# Editing a nanobody against bacterial isochorismatase

The target is a bacterial isochorismatase of the enterobactin siderophore pathway, possibly just one domain of it.

Target sequence: MSEIPGTKEELRALIAEKLEIDPGEIADDDDLIEWGLNSVTTMGLAGRWRRAGLDVDAKTLVRNVTVNGWWALLAAA

Starting nanobody, numbered sequentially along the chain: QVQLQESGGGLVQAGGSLRLSCTASGRTRNIEATGWFRQAPGKDREFVAAISSSGGSTDNAGSVKGRFTISRDNAKNTVYLQMNSLKPEDTAVYYCAASRWPFMNDEDYYDYWGQGTQVTVSS

Structure prediction before any mutation:
Amino acid sequence: MSEIPGTKEELRALIAEKLEIDPGEIADDDDLIEWGLNSVTTMGLAGRWRRAGLDVDAKTLVRNVTVNGWWALLAAA
Amino acid sequence: QVQLQESGGGLVQAGGSLRLSCTASGRTRNIEATGWFRQAPGKDREFVAAISSSGGSTDNAGSVKGRFTISRDNAKNTVYLQMNSLKPEDTAVYYCAASRWPFMNDEDYYDYWGQGTQVTVSS
């Protein structure tokens, strides 16, 4: 049971699921808030990832709300 | 992309009043809070006041409570800071900021910032 995406494509698919769109519609540097990702969902994901052991600062997540930005944080942790 | 334009700064005598305005343009539908921060020379920037996009929730720093009132006019995409009973210690550059997050008094959650407007309160 991995709560943390292991690839960028797994992350994109998770985000696309939350947005109820096709993963192929999301470009790597698209602003996810503009796609409709709300603050509740974002904070929920951050909390879930921190509980799973990922050392990800929530403030850093909110500054880099793109597939590329989040993957860089997940891959570094 | 959101642009913020402050206006209403200037020089005022102690005890006087000023009204600051912050007009937002661009993709403003994702903004959850708009606020004012200020920075005096040689000091850290500090929270002054903020208002939710609905207008139903406001927060003010203790140092300005009772003297400053934040309000909004959604038809004009404009937030106002009414500053009464001004003191020399209120002298600062005042920045309008907008957040896509509900955390009104933490500057780290503010995504968009204006260029600032100078307020100078003479004794």

Every structure and effect on binding described here comes from computation, not experiment.

## Round 1

Would you expect Asn30His and Asp108Glu to loosen the hold of the reference (the best binder so far, here the starting one)?

Prediction: No, the hold is about the same.

In CDR1, His30 packs against the target's Ile33 and Glu34 but lacks asparagine's hydrogen bond to Glu34. In CDR3, Asp108 forms salt bridges with the target's Lys59 and Arg63, whereas Glu108 keeps only the first. Both lost links may be dispensable here. The reference stays.

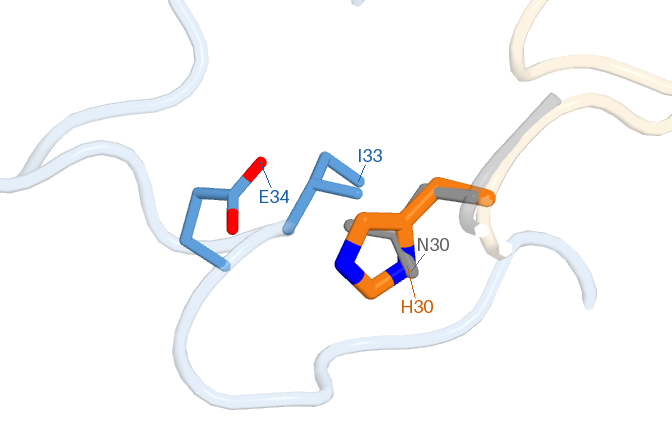
Asn30His beside target Ile33 and Glu34, with the old side chain gray, the new one orange and target residues blue. Throughout, dashed lines are the polar contacts of just the one model drawn; only those that persist from model to model count as bonds in the text.

## Round 2

Asn30His with Tyr109Phe: keep or toss, binding-wise?

Prediction: Either, since binding barely changes.

His30 again gives up the hydrogen bond to the target's Glu34 while resting on Ile33. In CDR3, Phe109 covers the target's Lys59 and Val62 just as tyrosine does, suggesting that the ring matters more than its hydroxyl. Neither edit is adopted.

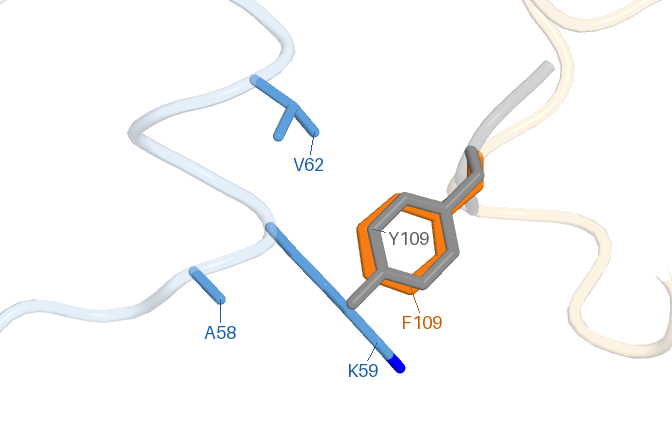
Tyr109Phe near target Ala58, Lys59 and Val62.

## Round 3

How would you rate Trp101Leu and Asp106Glu, both in CDR3, for binding?

Prediction: Harmful, most likely.

The variant cannot be placed reliably on the target. In the reference, Trp101 spans the target's Ile33, Ser39, Thr42, Met43, Val62 and Val65, while Asp106 pairs with its Lys59. Glutamate preserves the charge, but leucine is probably too small for that largely hydrophobic patch. Both edits are dropped.

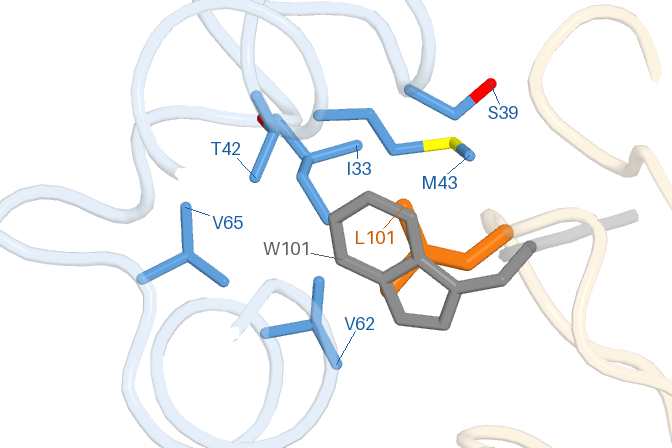
Trp101Leu amid target Ile33, Ser39, Thr42, Met43, Val62 and Val65.

## Round 4

With Trp101Leu and Asp108Glu, does the binder become less sticky toward the target?

Prediction: Yes, less sticky.

Again no dependable binding position emerges. Asp108Glu was tolerated in round 1, so suspicion falls on losing the broad tryptophan ring. The reference stands.

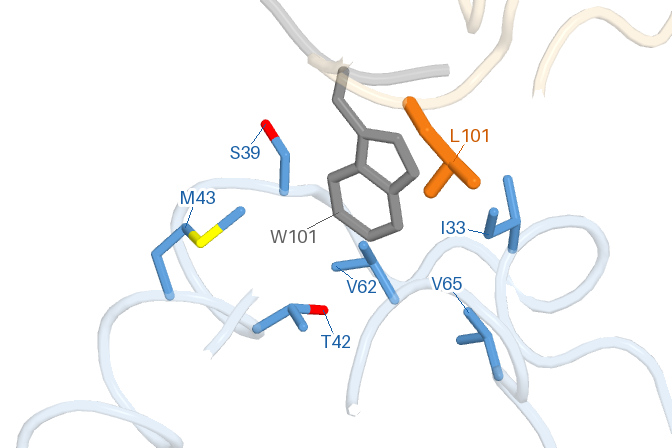
Trp101Leu with target Ile33, Ser39, Thr42, Met43, Val62 and Val65.

## Round 5

Do Asn30His, Arg100His, Pro102Leu and Tyr109Phe together tighten or loosen the modelled complex?

Prediction: They tighten it.

Pro102 only grazes the target's Ser39, whereas Leu102 packs against it and hydrogen-bonds to it through the backbone. Unlike proline, leucine has a backbone NH to offer. His100 loses arginine's salt bridge to the target's Asp31, but both it and His30 rest on Ile33. Phe109 adds contact with the target's Arg63.

Elsewhere, the binder's Glu32 and Trp101 reach the target's Asn38, and Glu32 gains a hydrogen bond to the Ser39 backbone. Trp101 leaves the target's Thr42, and Asp108 lets go of its Lys59.

Round 2 hints that the gain involves the edits at 100 or 102, though neither is isolated. All four enter the new reference.

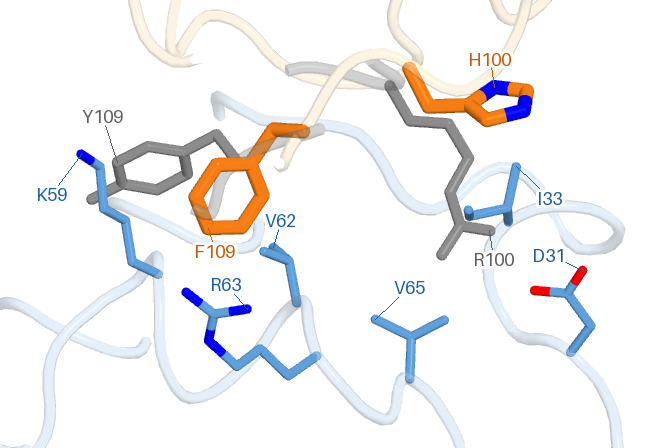
Tyr109Phe and Arg100His with target Asp31, Ile33, Lys59, Val62 and Arg63.

## Round 6

Could Arg27Ser and Phe103Arg boost affinity for the target?

Prediction: No, they likely reduce it.

Ser27 in CDR1 forfeits arginine's salt bridge to the target's Glu34. Phe103 in CDR3 lies against the target's Ala58, Lys59 and Val62, but Arg103 merely brushes Met43. A positive charge plausibly suits this greasy, lysine-edged surface poorly. The binder's Glu32 also loses a hydrogen bond to the target's Ser39. Neither edit is kept.

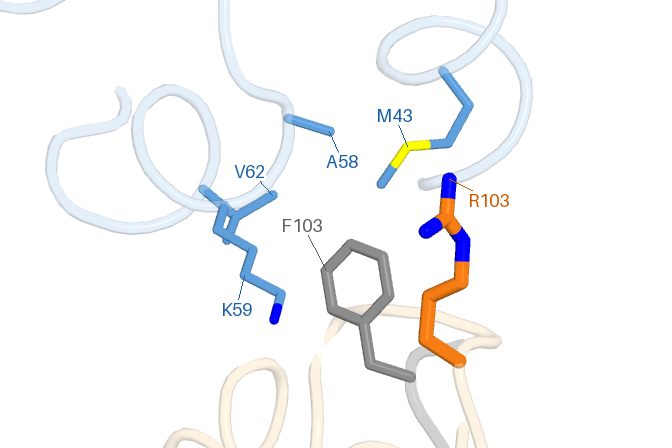
Phe103Arg near target Met43, Ala58, Lys59 and Val62.

## Round 7

Would you expect Arg29Gln and Asp108Glu to loosen the binder's hold?

Prediction: No, they tighten it.

In this reference, Asp108 has no lasting target contact, while the longer Glu108 forms a salt bridge with the target's Arg63. Gln29 in CDR1 surrenders arginine's bridge to the target's Glu34. Extra reach may explain the gain, but round 1 showed no benefit from a pair containing Asp108Glu, so the surroundings or Gln29 may matter. Both edits join the reference.

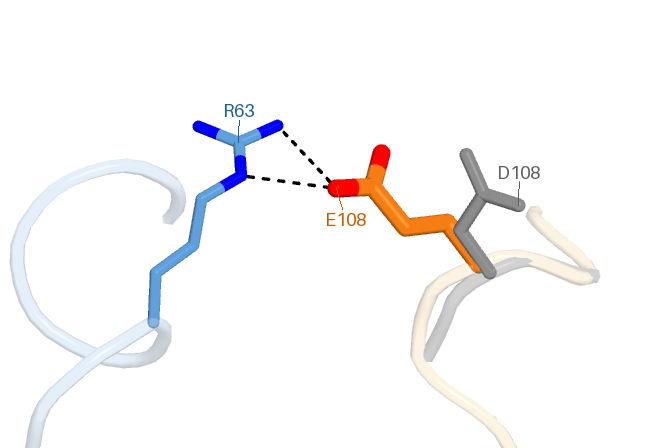
Asp108Glu beside target Arg63.

## Round 8

Leu102Asn with Phe103Ile: keep or toss?

Prediction: Toss; binding worsens greatly.

Asn102 loses leucine's packing and backbone hydrogen bond with the target's Ser39. Phe103 now covers the target's Met43, Ala58, Lys59 and Val62, but Ile103 scarcely reaches Met43. Hydrophobicity alone seems insufficient there, although the two edits cannot be separated. The reference stays.

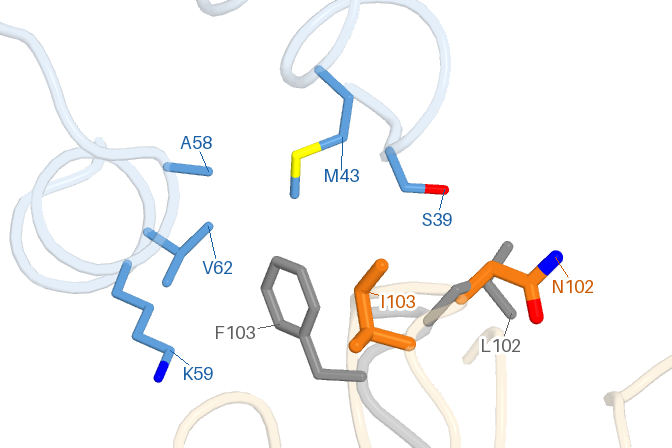
Phe103Ile and Leu102Asn with target Ser39, Met43, Ala58, Lys59 and Val62.

## Round 9

How would you rate the CDR3 edits Met104Leu and Asp111Lys?

Prediction: Most likely highly beneficial.

Neither position touches the target steadily, before or after, so contacts do not explain the result. An effect on loop shape or overall charge is conceivable. Both edits are carried into the reference.

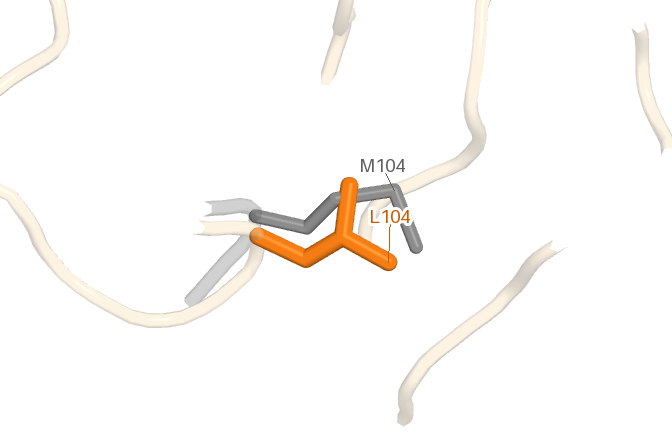
Met104Leu, with no target residue close enough to be drawn.

## Round 10

With Glu32Asp, Phe103Ile, Glu108Gln and Phe109Asp, does the binder become less sticky?

Prediction: Yes, far less sticky.

The model finds no trustworthy arrangement. The edits shorten the CDR1 side chain that hydrogen-bonds to the target's Ser39, neutralize the partner of its Arg63, and remove both rings from around its Val62. Any of these could contribute, and all are discarded.

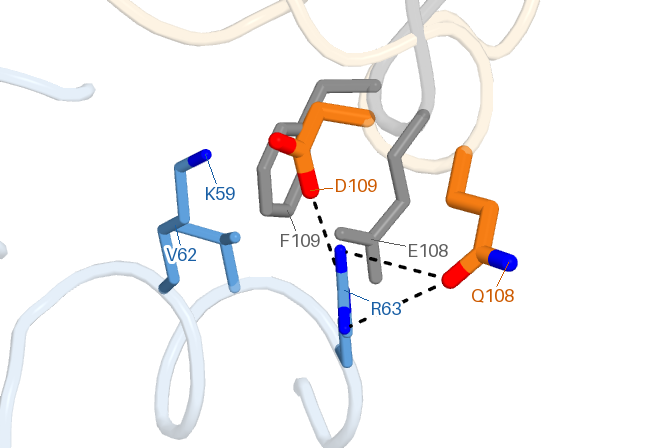
Phe109Asp and Glu108Gln near target Lys59, Val62 and Arg63.

## Round 11

Do Phe103Ser and Glu108Asp tighten or loosen the modelled complex?

Prediction: They loosen it sharply.

Little Ser103 retains none of phenylalanine's packing on the target's Met43, Ala58, Lys59 and Val62. Asp108 switches its salt bridge from the target's Arg63 to Lys59. Since a bridge survives, the missing ring is the likelier cause. The reference is unchanged.

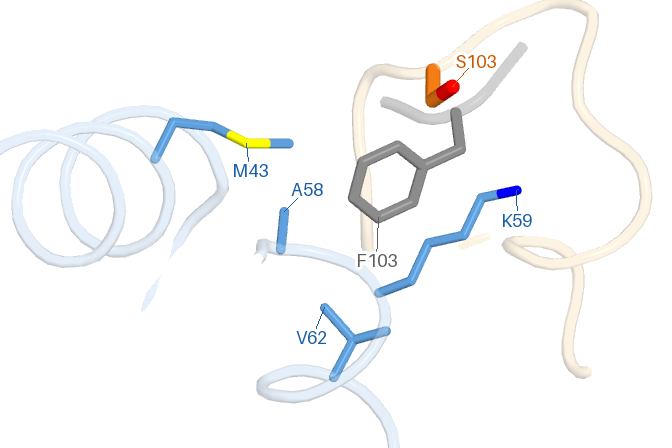
Phe103Ser near target Met43, Ala58, Lys59 and Val62.

## Round 12

Could Trp101Leu and Phe109Met boost affinity?

Prediction: No, they likely reduce it severely.

As with earlier Leu101 variants, the binder finds no convincing placement. Trp101 and Phe109 both contact the target's Val62 in the reference, and aliphatic chains probably cannot replace their flat surfaces. Both edits are dropped.

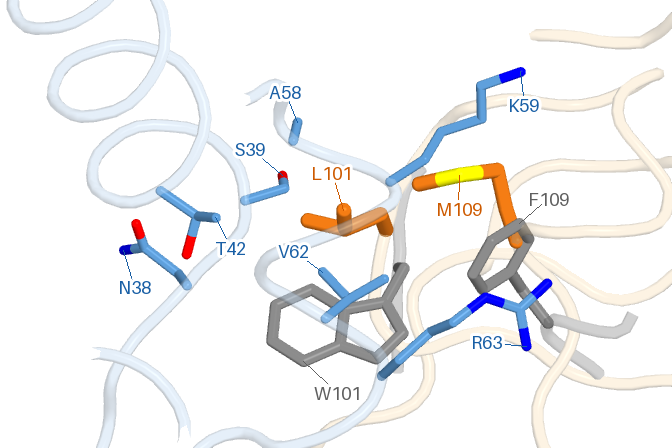
Trp101Leu and Phe109Met with target Asn38, Ser39, Lys59, Val62 and Arg63.

## Round 13

Would you expect Trp101Phe and Asp106His to loosen the hold?

Prediction: Yes, by a wide margin.

Phe101 keeps tryptophan's contacts with the target's Ile33, Val62 and Val65 but misses Leu37, Asn38 and Ser39, suggesting that one ring is too small. His106 replaces the salt bridge to the target's Lys59 with a hydrogen bond and packing. The binder's Glu108 also loses its bridge to Arg63. The reference stands.

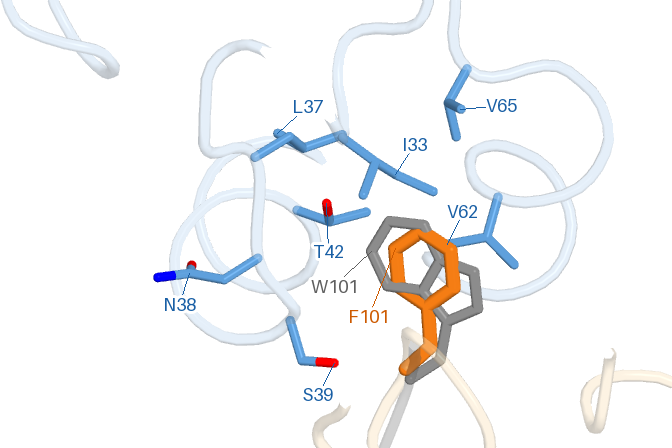
Trp101Phe amid target Ile33, Leu37, Asn38, Ser39, Val62 and Val65.

## Round 14

Asp106Ala with Phe109Leu: keep or toss?

Prediction: Toss; binding becomes much weaker.

Uncharged Ala106 cannot form a salt bridge with the target's Lys59. Leu109 keeps contact with the target's Val62 but loses Lys59 and Arg63, whose long carbon stems suit an aromatic ring. The lysine thus loses both a charge partner and some cover, a plausible cause. Neither edit is kept.

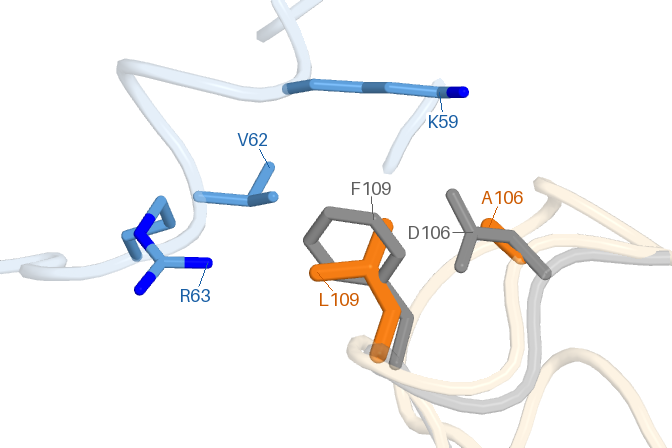
Phe109Leu and Asp106Ala beside target Lys59, Val62 and Arg63.

## Round 15

How would you rate Glu32Asn and Leu102Val?

Prediction: Most likely very harmful.

Glu32 packs on the target's Asn38 and Ser39 and hydrogen-bonds to the serine's side chain and backbone. Asn32 hardly reaches Ser39, and Val102 loses leucine's grip on it. Both replacements may simply be too short. The binder's His30 also leaves the target's Ile33. The reference stays.

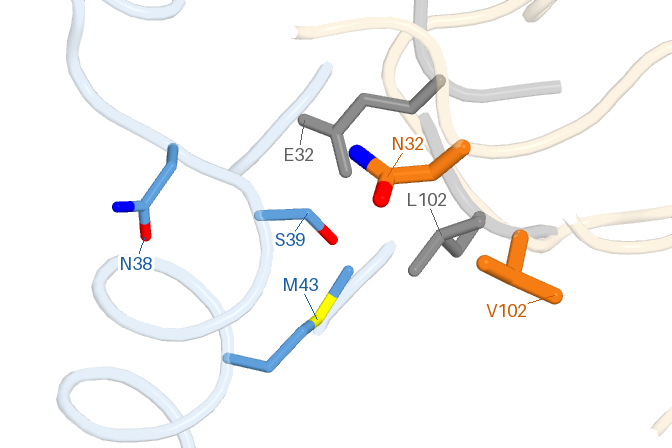
Glu32Asn and Leu102Val near target Asn38, Ser39 and Met43.

## Round 16

With Leu102Met and Asp106Ile, does the binder become less sticky?

Prediction: Yes, much less sticky.

Met102 preserves leucine's packing and backbone hydrogen bond with the target's Ser39. Ile106 touches the target's Lys59 but cannot pair with its charge, making the lost salt bridge the likelier explanation. Both edits are set aside.

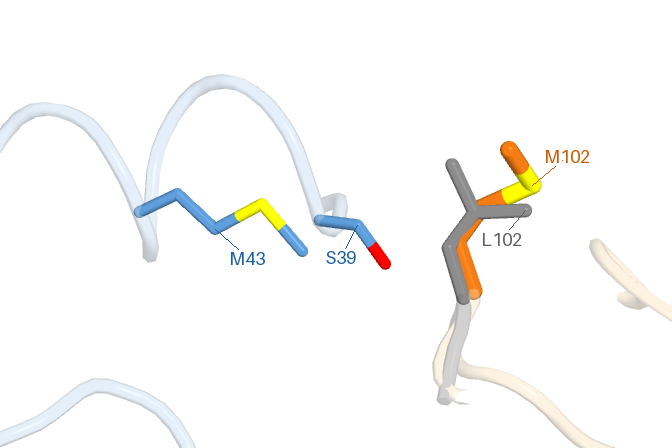
Leu102Met beside target Ser39 and Met43.

## Round 17

Do Leu102Tyr and Asp106Asn tighten or loosen the modelled complex?

Prediction: They loosen it greatly.

Tyr102 retains the backbone hydrogen bond to the target's Ser39 but shifts its packing to Met43. Asn106, aspartate's neutral lookalike, only skims the target's Lys59. Charge again appears important, though tyrosine's bulk may contribute. The reference is unchanged.

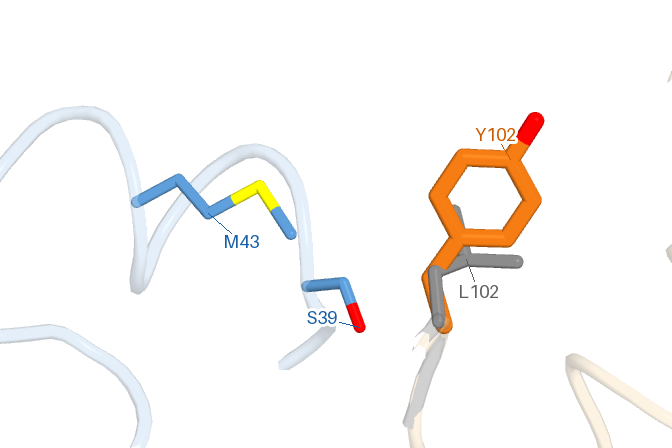
Leu102Tyr beside target Ser39 and Met43.

## What this target wants

The best design comes from round 9 and carries Arg29Gln, Asn30His, Arg100His, Pro102Leu, Met104Leu, Asp108Glu, Tyr109Phe and Asp111Lys. Its interface is modelled confidently, and it is predicted to bind far better than the start.

Final sequence: QVQLQESGGGLVQAGGSLRLSCTASGRTQHIEATGWFRQAPGKDREFVAAISSSGGSTDNAGSVKGRFTISRDNAKNTVYLQMNSLKPEDTAVYYCAASHWLFLNDEEFYKYWGQGTQVTVSS

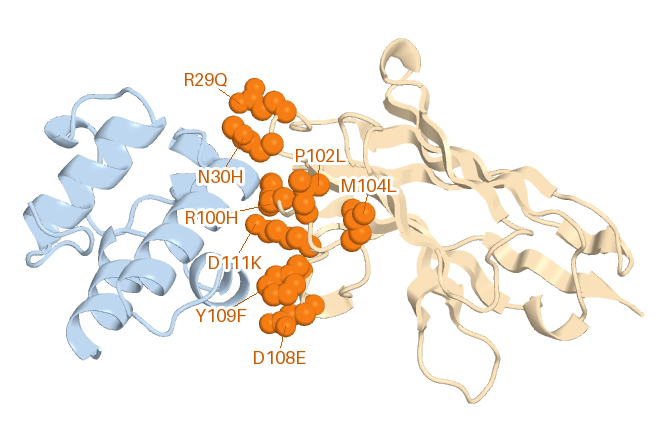
The final complex, with the target pale blue, the binder pale orange and side chains that differ from the start as orange spheres.

The predictions favor an aromatic CDR3 core around the target's helical Val62. Trp101 reaches from the target's Ile33 to its Leu37–Asn38 loop, Phe103 extends to its Met43 and Ala58, and Phe109 (or tyrosine, early on) lies along its Lys59.

Around that core, they favor acidic Asp106 and Glu108 facing the target's Lys59 and Arg63, and Glu32 and Leu102 holding its Ser39. Arg27 pairs with the target's Glu34, while His30 and His100 rest on its Ile33. Leu104 and Lys111 are favored as a pair, for reasons the contacts leave open.

Every edit was tested alongside others, so single-position lessons remain inferences. The predictions argue against shrinking Trp101, removing the rings at 103 or 109, shortening the side chains at 32 and 102, and taking the negative charge from 106.